# Side-chain swaps in a minibinder against an Actinomycetes excisionase

The target was a DNA-binding excisionase from Actinomycetes.

Target sequence: MPITPYLFYSHGVIGNDKQLYAVDEVADLLGLHVKTVRGYVRAGKLPATRVGKSYRIAAADLAEFTGQPPTLPARETVRRVRRVEATTIVQVDAVGPETVRRIAAMVGAAAGTEDCEPLRVQTIYDEERAELKVILFGGPNRVGAALRLLAMVLEDE

Starting minibinder: STRWLRRALSLVGQLYDAFLRGDKRRMRELSRQFKEAARRISPENRAEARILAAMHNAIMRAQ

A model of the two together, with the target as the first chain:
Amino acid sequence: MPITPYLFYSHGVIGNDKQLYAVDEVADLLGLHVKTVRGYVRAGKLPATRVGKSYRIAAADLAEFTGQPPTLPARETVRRVRRVEATTIVQVDAVGPETVRRIAAMVGAAAGTEDCEPLRVQTIYDEERAELKVILFGGPNRVGAALRLLAMVLEDE
Amino acid sequence: STRWLRRALSLVGQLYDAFLRGDKRRMRELSRQFKEAARRISPENRAEARILAAMHNAIMRAQ
Repeated sequence: MPITPYLFYSHGVIGNDKQLYAVDEVADLLGLHVKTVRGYVRAGKLPATRVGKSYRIAAADLAEFTGQPPTLPARETVRRVRRVEATTIVQVDAVGPETVRRIAAMVGAAAGTEDCEPLRVQTIYDEERAELKVILFGGPNRVGAALRLLAMVLEDE
Repeated sequence: STRWLRRALSLVGQLYDAFLRGDKRRMRELSRQFKEAARRISPENRAEARILAAMHNAIMRAQ
């Protein structure tokens, strides 16, 4: 089991020590409509705490929702074996739901193989904007291969 | 050269579509064609080929 995977939030480092996010902030971070994020909250897919009339989302729960592992451990015995893990966020515009389904199936299967380093994958599709985010976390060779296959799928569309 | 990689990718996509329809006869034929194409994938695309093989195997196990 890896000791601590590293997190890389999208191109904006979340940039302050913020531990709680509003729904509109999460929508901005993920490139989704506020309605879409509210849908995830109401469906229980994105944990949130209601404070008055608004929801607050913990940074850890947002990281888990995006498929990112937790932050670094505070105190653990250091192993001397090097681990290299990459986090990659890919945004795809002008993509329809059928292509999104095929991409999700491909990257999900890659995440499930017992023969290789683990690959964690999350897909986030904003249907109204026809925008897909694919979030990949894993060894750089696995992430790179997934990116190359993703590019091939998109060339055929 | 990515010719056989692209064919294997197309075949695994067709395999998934056949799986969703429950078309087991078509799945068997597509799996055979996938294995033939995958054997021909260049060593430089080995990481990609492993991903496609994992997808193929997961689909075949799920039927």

Nothing here was measured; every structure and outcome is a computed prediction.

1. The first swap was L20E, in binder helix 1, where the leucine lay against target R101. The variant scored above the starting sequence and became the working design. E20 only grazed R101, binder Y16 lost its contact with that arginine, and binder D17 moved its salt bridge from R101 to target R102. An acid probably suited these two positive charges better than a leucine did, even without a close ion pair of its own in this model.

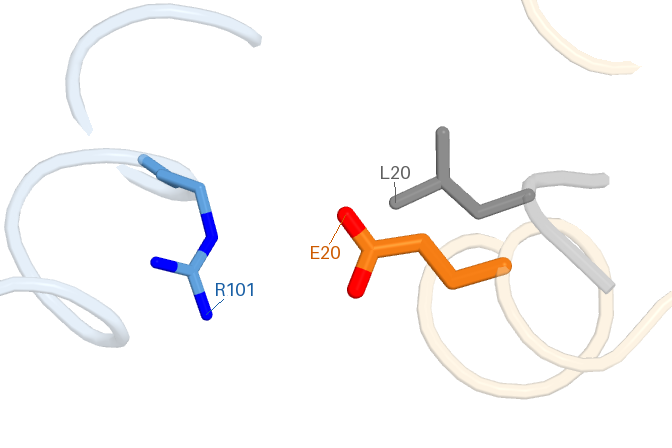
L20E beside target R101, with the old side chain in gray, the new one in orange and the target residue in blue. In every panel, a dashed line is a polar contact in that particular model; only those that persist from model to model count as bonds in the text.

2. R6L/Y16W changed two positions in helix 1. R6 had rested on target M152 and paired with target E155, while Y16 touched target A105. The variant scored far below the working design. It could not be placed reliably on the target, so there were no new contacts to interpret. The lost salt bridge, the bulkier ring or both may have been responsible.

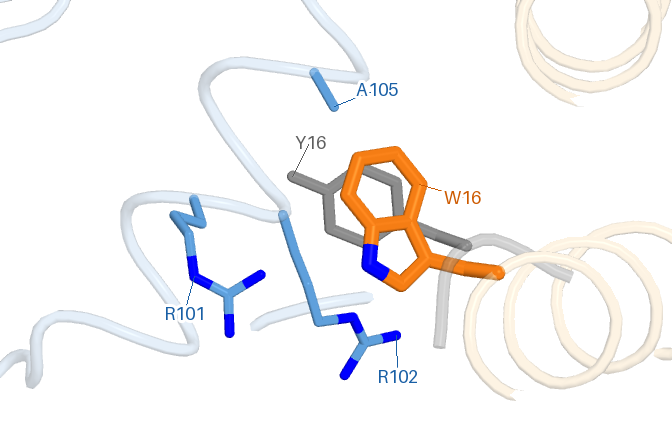
Y16W with target R101, R102 and A105.

3. In R6E/D17M, the binder exchanged the arginine that met target M152 and E155, along with the aspartate that bridged to target R102 near target E98. The pair was expected to reduce affinity sharply and was dropped. Again the binding mode was too uncertain to read. A glutamate could repel E155, and methionine cannot form an ion pair with R102, but the two effects were not separated.

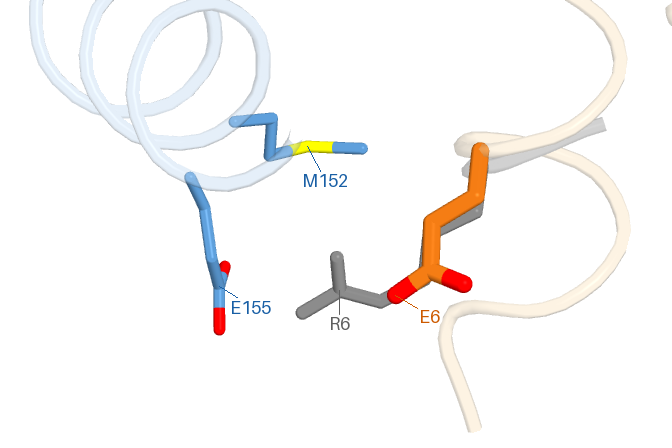
R6E with target M152 and E155.

4. Next came A47L/R61N in helix 3, where A47 just reached target N141 and A145 and R61 had no consistent partner. The variant scored level with the working design and was not kept. L47 settled against N141, and a salt bridge appeared between binder R50 and target D115, but these additions apparently counted for little.

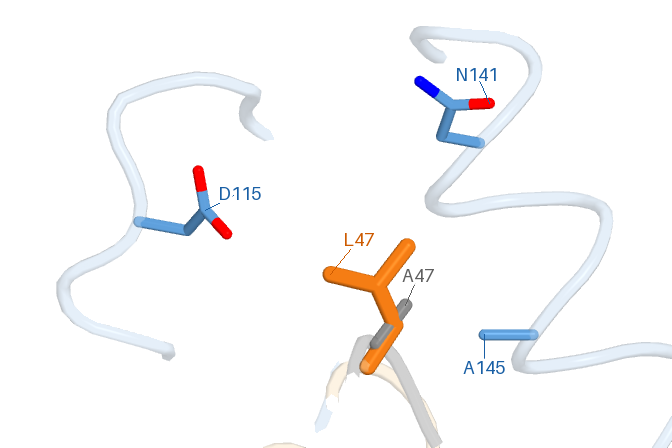
A47L with target D115, N141 and A145.

5. R32K/M55F combined a swap in helix 2, clear of the target, with one in helix 3, where M55 covered target A105, M106 and A109. It scored far above the working design and replaced it, so L20E/R32K/M55F went forward. K32 stayed out of the interface, and F55 met the same three residues as the methionine. Alanines leave room on a helix surface, and a broad, rigid ring may have filled it better, although this variant alone could not assign the credit.

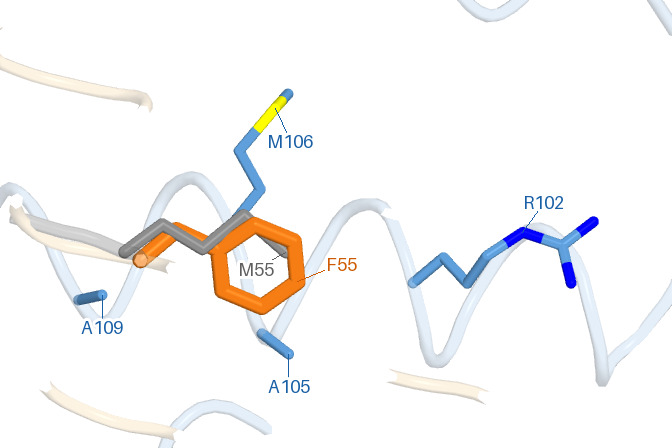
M55F with target R102, A105, M106 and A109.

6. F55M put methionine back in place of the ring lying over target A105, M106 and A109, while retaining binder K32. This was expected to reduce affinity greatly, and F55 stayed. The methionine reached the same partners, though binder Y16 lost touch with target R102. The reversal tied the previous gain to position 55, and suggested that what mattered was how well the side chain covered this hydrophobic patch.

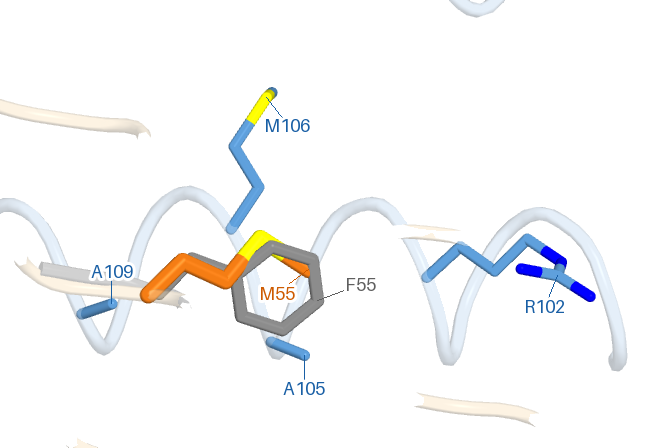
F55M with target R102, A105, M106 and A109.

7. D17T/A47I replaced the aspartate paired with target R102 and the alanine skimming target N141 and A145. Predicted affinity hardly moved, and the working design stood. T17 made no lasting contact, whereas I47 leaned on target N141, R142 and A145. Either the added packing offset the missing salt bridge, or neither mattered much.

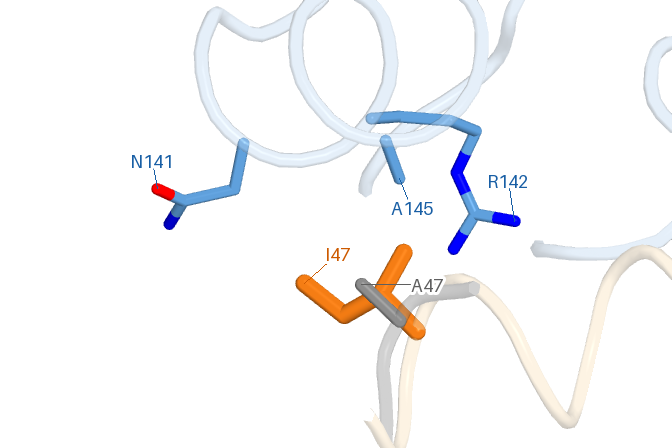
A47I with target N141, R142 and A145.

8. With A47E, the same alanine at the margin of target N141 and A145 became an acid. The variant scored about the same as the working design and was set aside. E47 touched N141 and formed a salt bridge with target R142. Such a pair may gain little more than it costs to strip water from both charges.

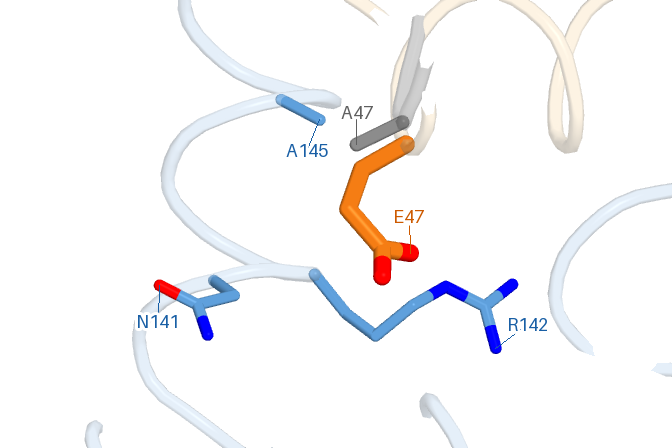
A47E with target N141, R142 and A145.

9. G13L/F55L put leucines at a helix 1 glycine, which brushed target R102, and at the ring covering target A105, M106 and A109. No real change in affinity was expected, and neither swap was kept. L13 lay against R102, L55 retained the ring's three partners, and binder A54 came into contact with A109. A gain from one leucine might have hidden a loss from the other.

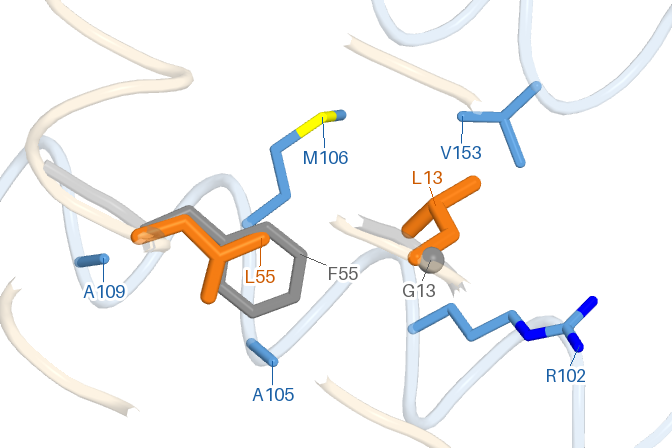
G13L/F55L with target R102, A105, M106, A109 and V153.

10. I51W altered a helix 3 residue nestled among target A110, A145, A146 and L149. It scored far below the working design, which kept its isoleucine. The tryptophan reached target V107 and L119 and held on to A110, A146 and L149, but lost A145. The indole was probably too large to sit comfortably in this site, despite its additional neighbours.

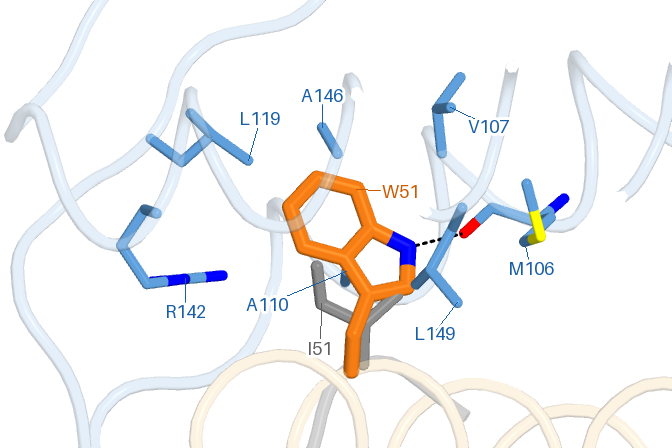
I51W with target residues including V107, A110, L119, A146 and L149.

11. A38E placed a charge in helix 2, at an alanine with no regular target partner. The variant was on a par with the working design and was not adopted. The glutamate found no partner either, which presumably explained the indifference.

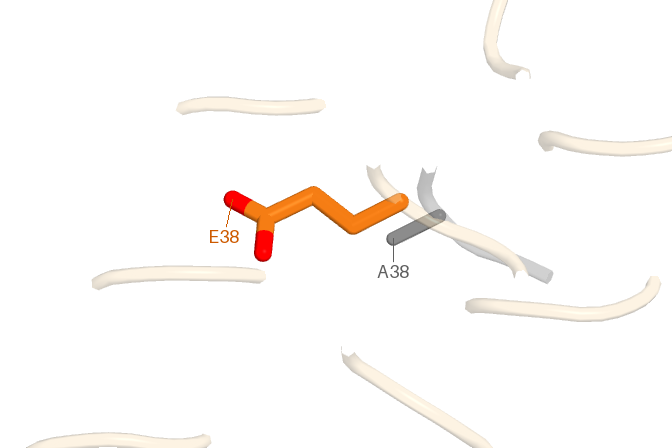
A38E, with no target residue near enough to be drawn.

12. The helix 3 leucine resting on target L149 was exchanged in L52F. The swap was expected to reduce affinity by a wide margin, so L52 remained. F52 still touched L149 and also reached target M106. The contacts alone did not explain the loss, though the ring may have crowded a region already occupied by binder I51 and F55.

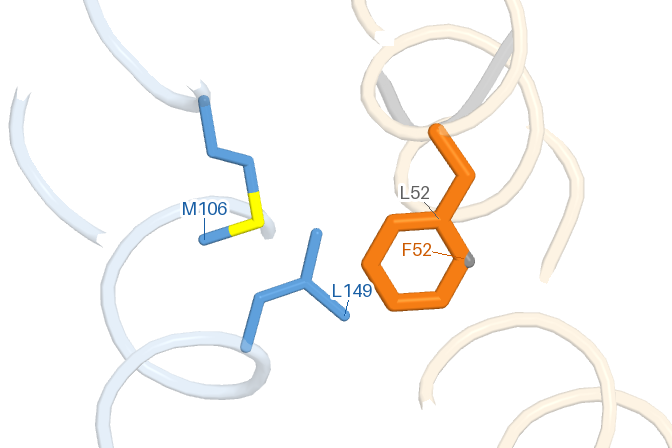
L52F with target M106 and L149.

13. F19L trimmed a helix 1 side chain that had no persistent contact with the target. The variant scored much like the working design, which was retained. L19 did not engage the target either, suggesting that the interface had no particular need for a ring here.

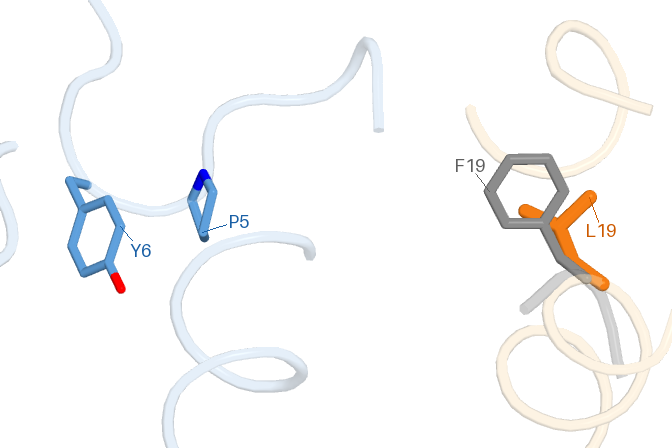
F19L with target P5 and Y6.

14. F55W/A58I enlarged two helix 3 residues: F55, over target A105, M106 and A109, and A58, at the fringe of A109. Expected affinity was essentially unchanged, and the pair was not carried forward. W55 kept all three partners and added target R102, while binder Y16 lost its contact with that arginine. Binder I58 and A54 both met A109. The patch seemed able to take a larger aromatic ring, at least alongside I58, but with no net benefit.

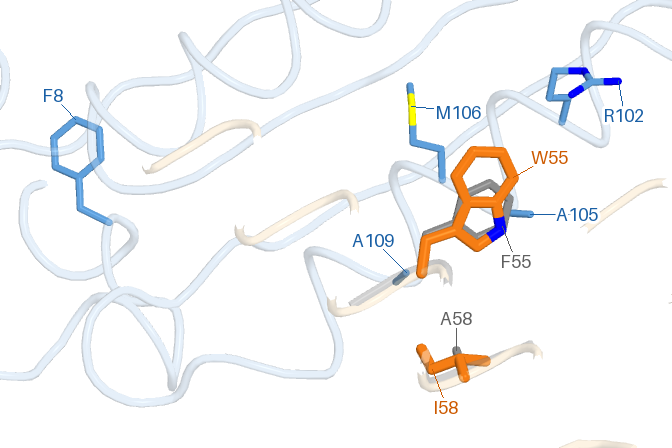
F55W/A58I with target F8, R102, A105, M106 and A109.

15. D17E lengthened the acid paired with target R102 by one methylene. It scored neither clearly above nor below the working design, and D17 stayed. E17 preserved the salt bridge, and binder R50 picked up a contact with target C116. The flexible arginine could probably accommodate either length of acid.

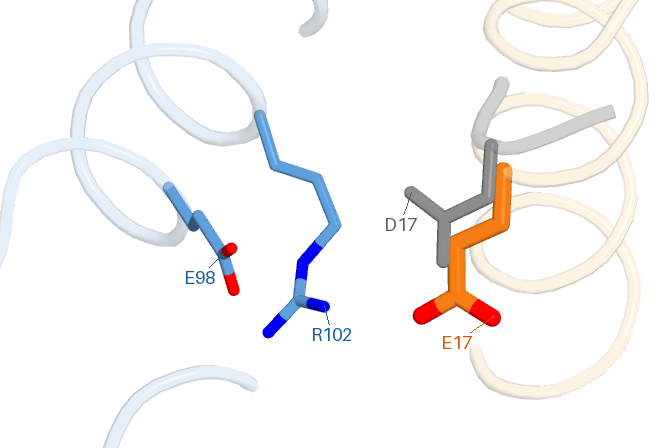
D17E with target E98 and R102.

16. F55L, now on its own, replaced the ring over target A105, M106 and A109. The variant scored below the working design and was discarded. Leucine touched the same three residues, and binder A54 again met A109, but the smaller side chain likely covered the patch less fully. Since G13L/F55L had broken even, the leucine at position 13 appeared to have made up the difference there.

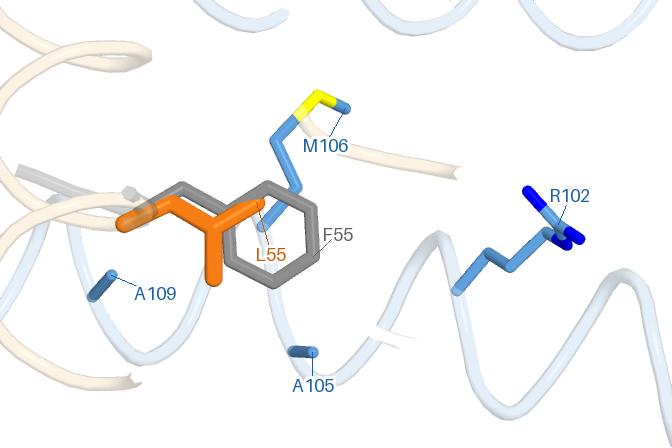
F55L with target R102, A105, M106 and A109.

17. A38E/R50K joined the swap at the noncontacting helix 2 alanine to one at a helix 3 arginine that lightly touched target E117. Predicted affinity stayed about where it was, and the working design was unchanged. Neither new side chain held a contact with the target, so the arginine's glancing interaction had probably contributed little.

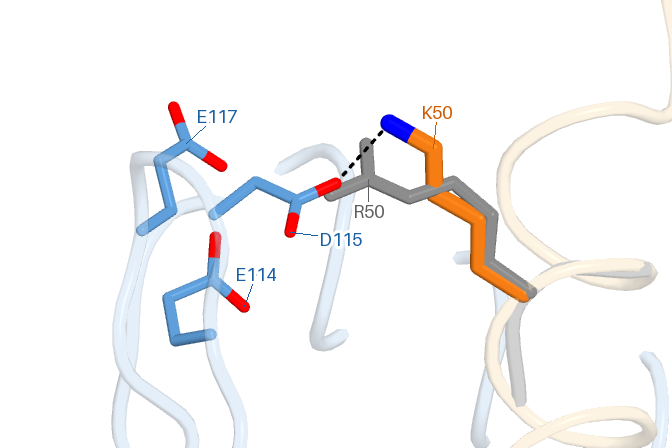
R50K with target E114, D115 and E117.

The best design overall carried L20E/R32K/M55F. It scored far above the starting minibinder, and its interface was predicted with confidence.

Final sequence: STRWLRRALSLVGQLYDAFERGDKRRMRELSKQFKEAARRISPENRAEARILAAFHNAIMRAQ

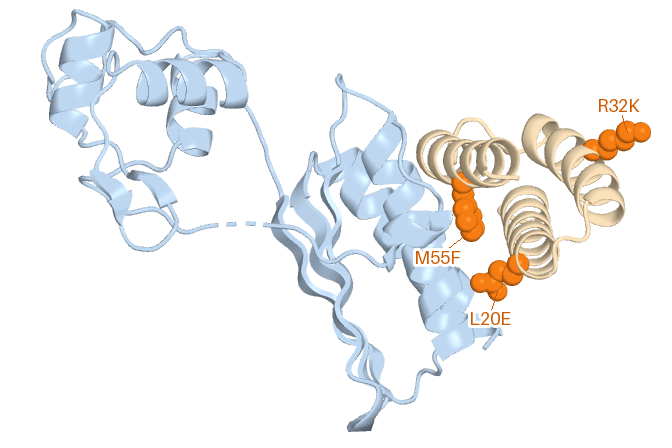
The final complex, with the target in pale blue, the binder in pale orange and the side chains changed by L20E/R32K/M55F as orange spheres.

The predictions favored a closely fitted hydrophobic centre on binder helix 3. Position 55 did best with an aromatic ring over target A105, M106 and A109: phenylalanine scored above leucine and far above methionine, and tryptophan matched it when accompanied by A58I. Its neighbours preferred aliphatic side chains, with I51 among target A110, A145, A146 and L149, and L52 on L149. Binder L5 and L9 extended this surface to target M152, and binder E48 paired with target R148, though none of those three was varied.

Along helix 1, the favored design complemented the target's charges. In the final model binder E20 formed a salt bridge with target R101, binder D17 with target R102, and binder R6 with target E155, while binder Y16 lay across target R101, R102 and A105. Either acid served at position 17, and threonine was tolerated there together with A47I. R6 seemed worth keeping, since both variants lacking it fell far behind, although each carried a second swap.

The changes to avoid, by these predictions, were tryptophan at binder position 51, phenylalanine at 52 and loss of the ring at 55 without compensation. Extra contacts from position 47 brought no clear gain, nor did variants with swaps at the peripheral positions 19, 38, 50 and 61. Shape at the centre and suitable charge beside it appeared to matter more than touching more of the target.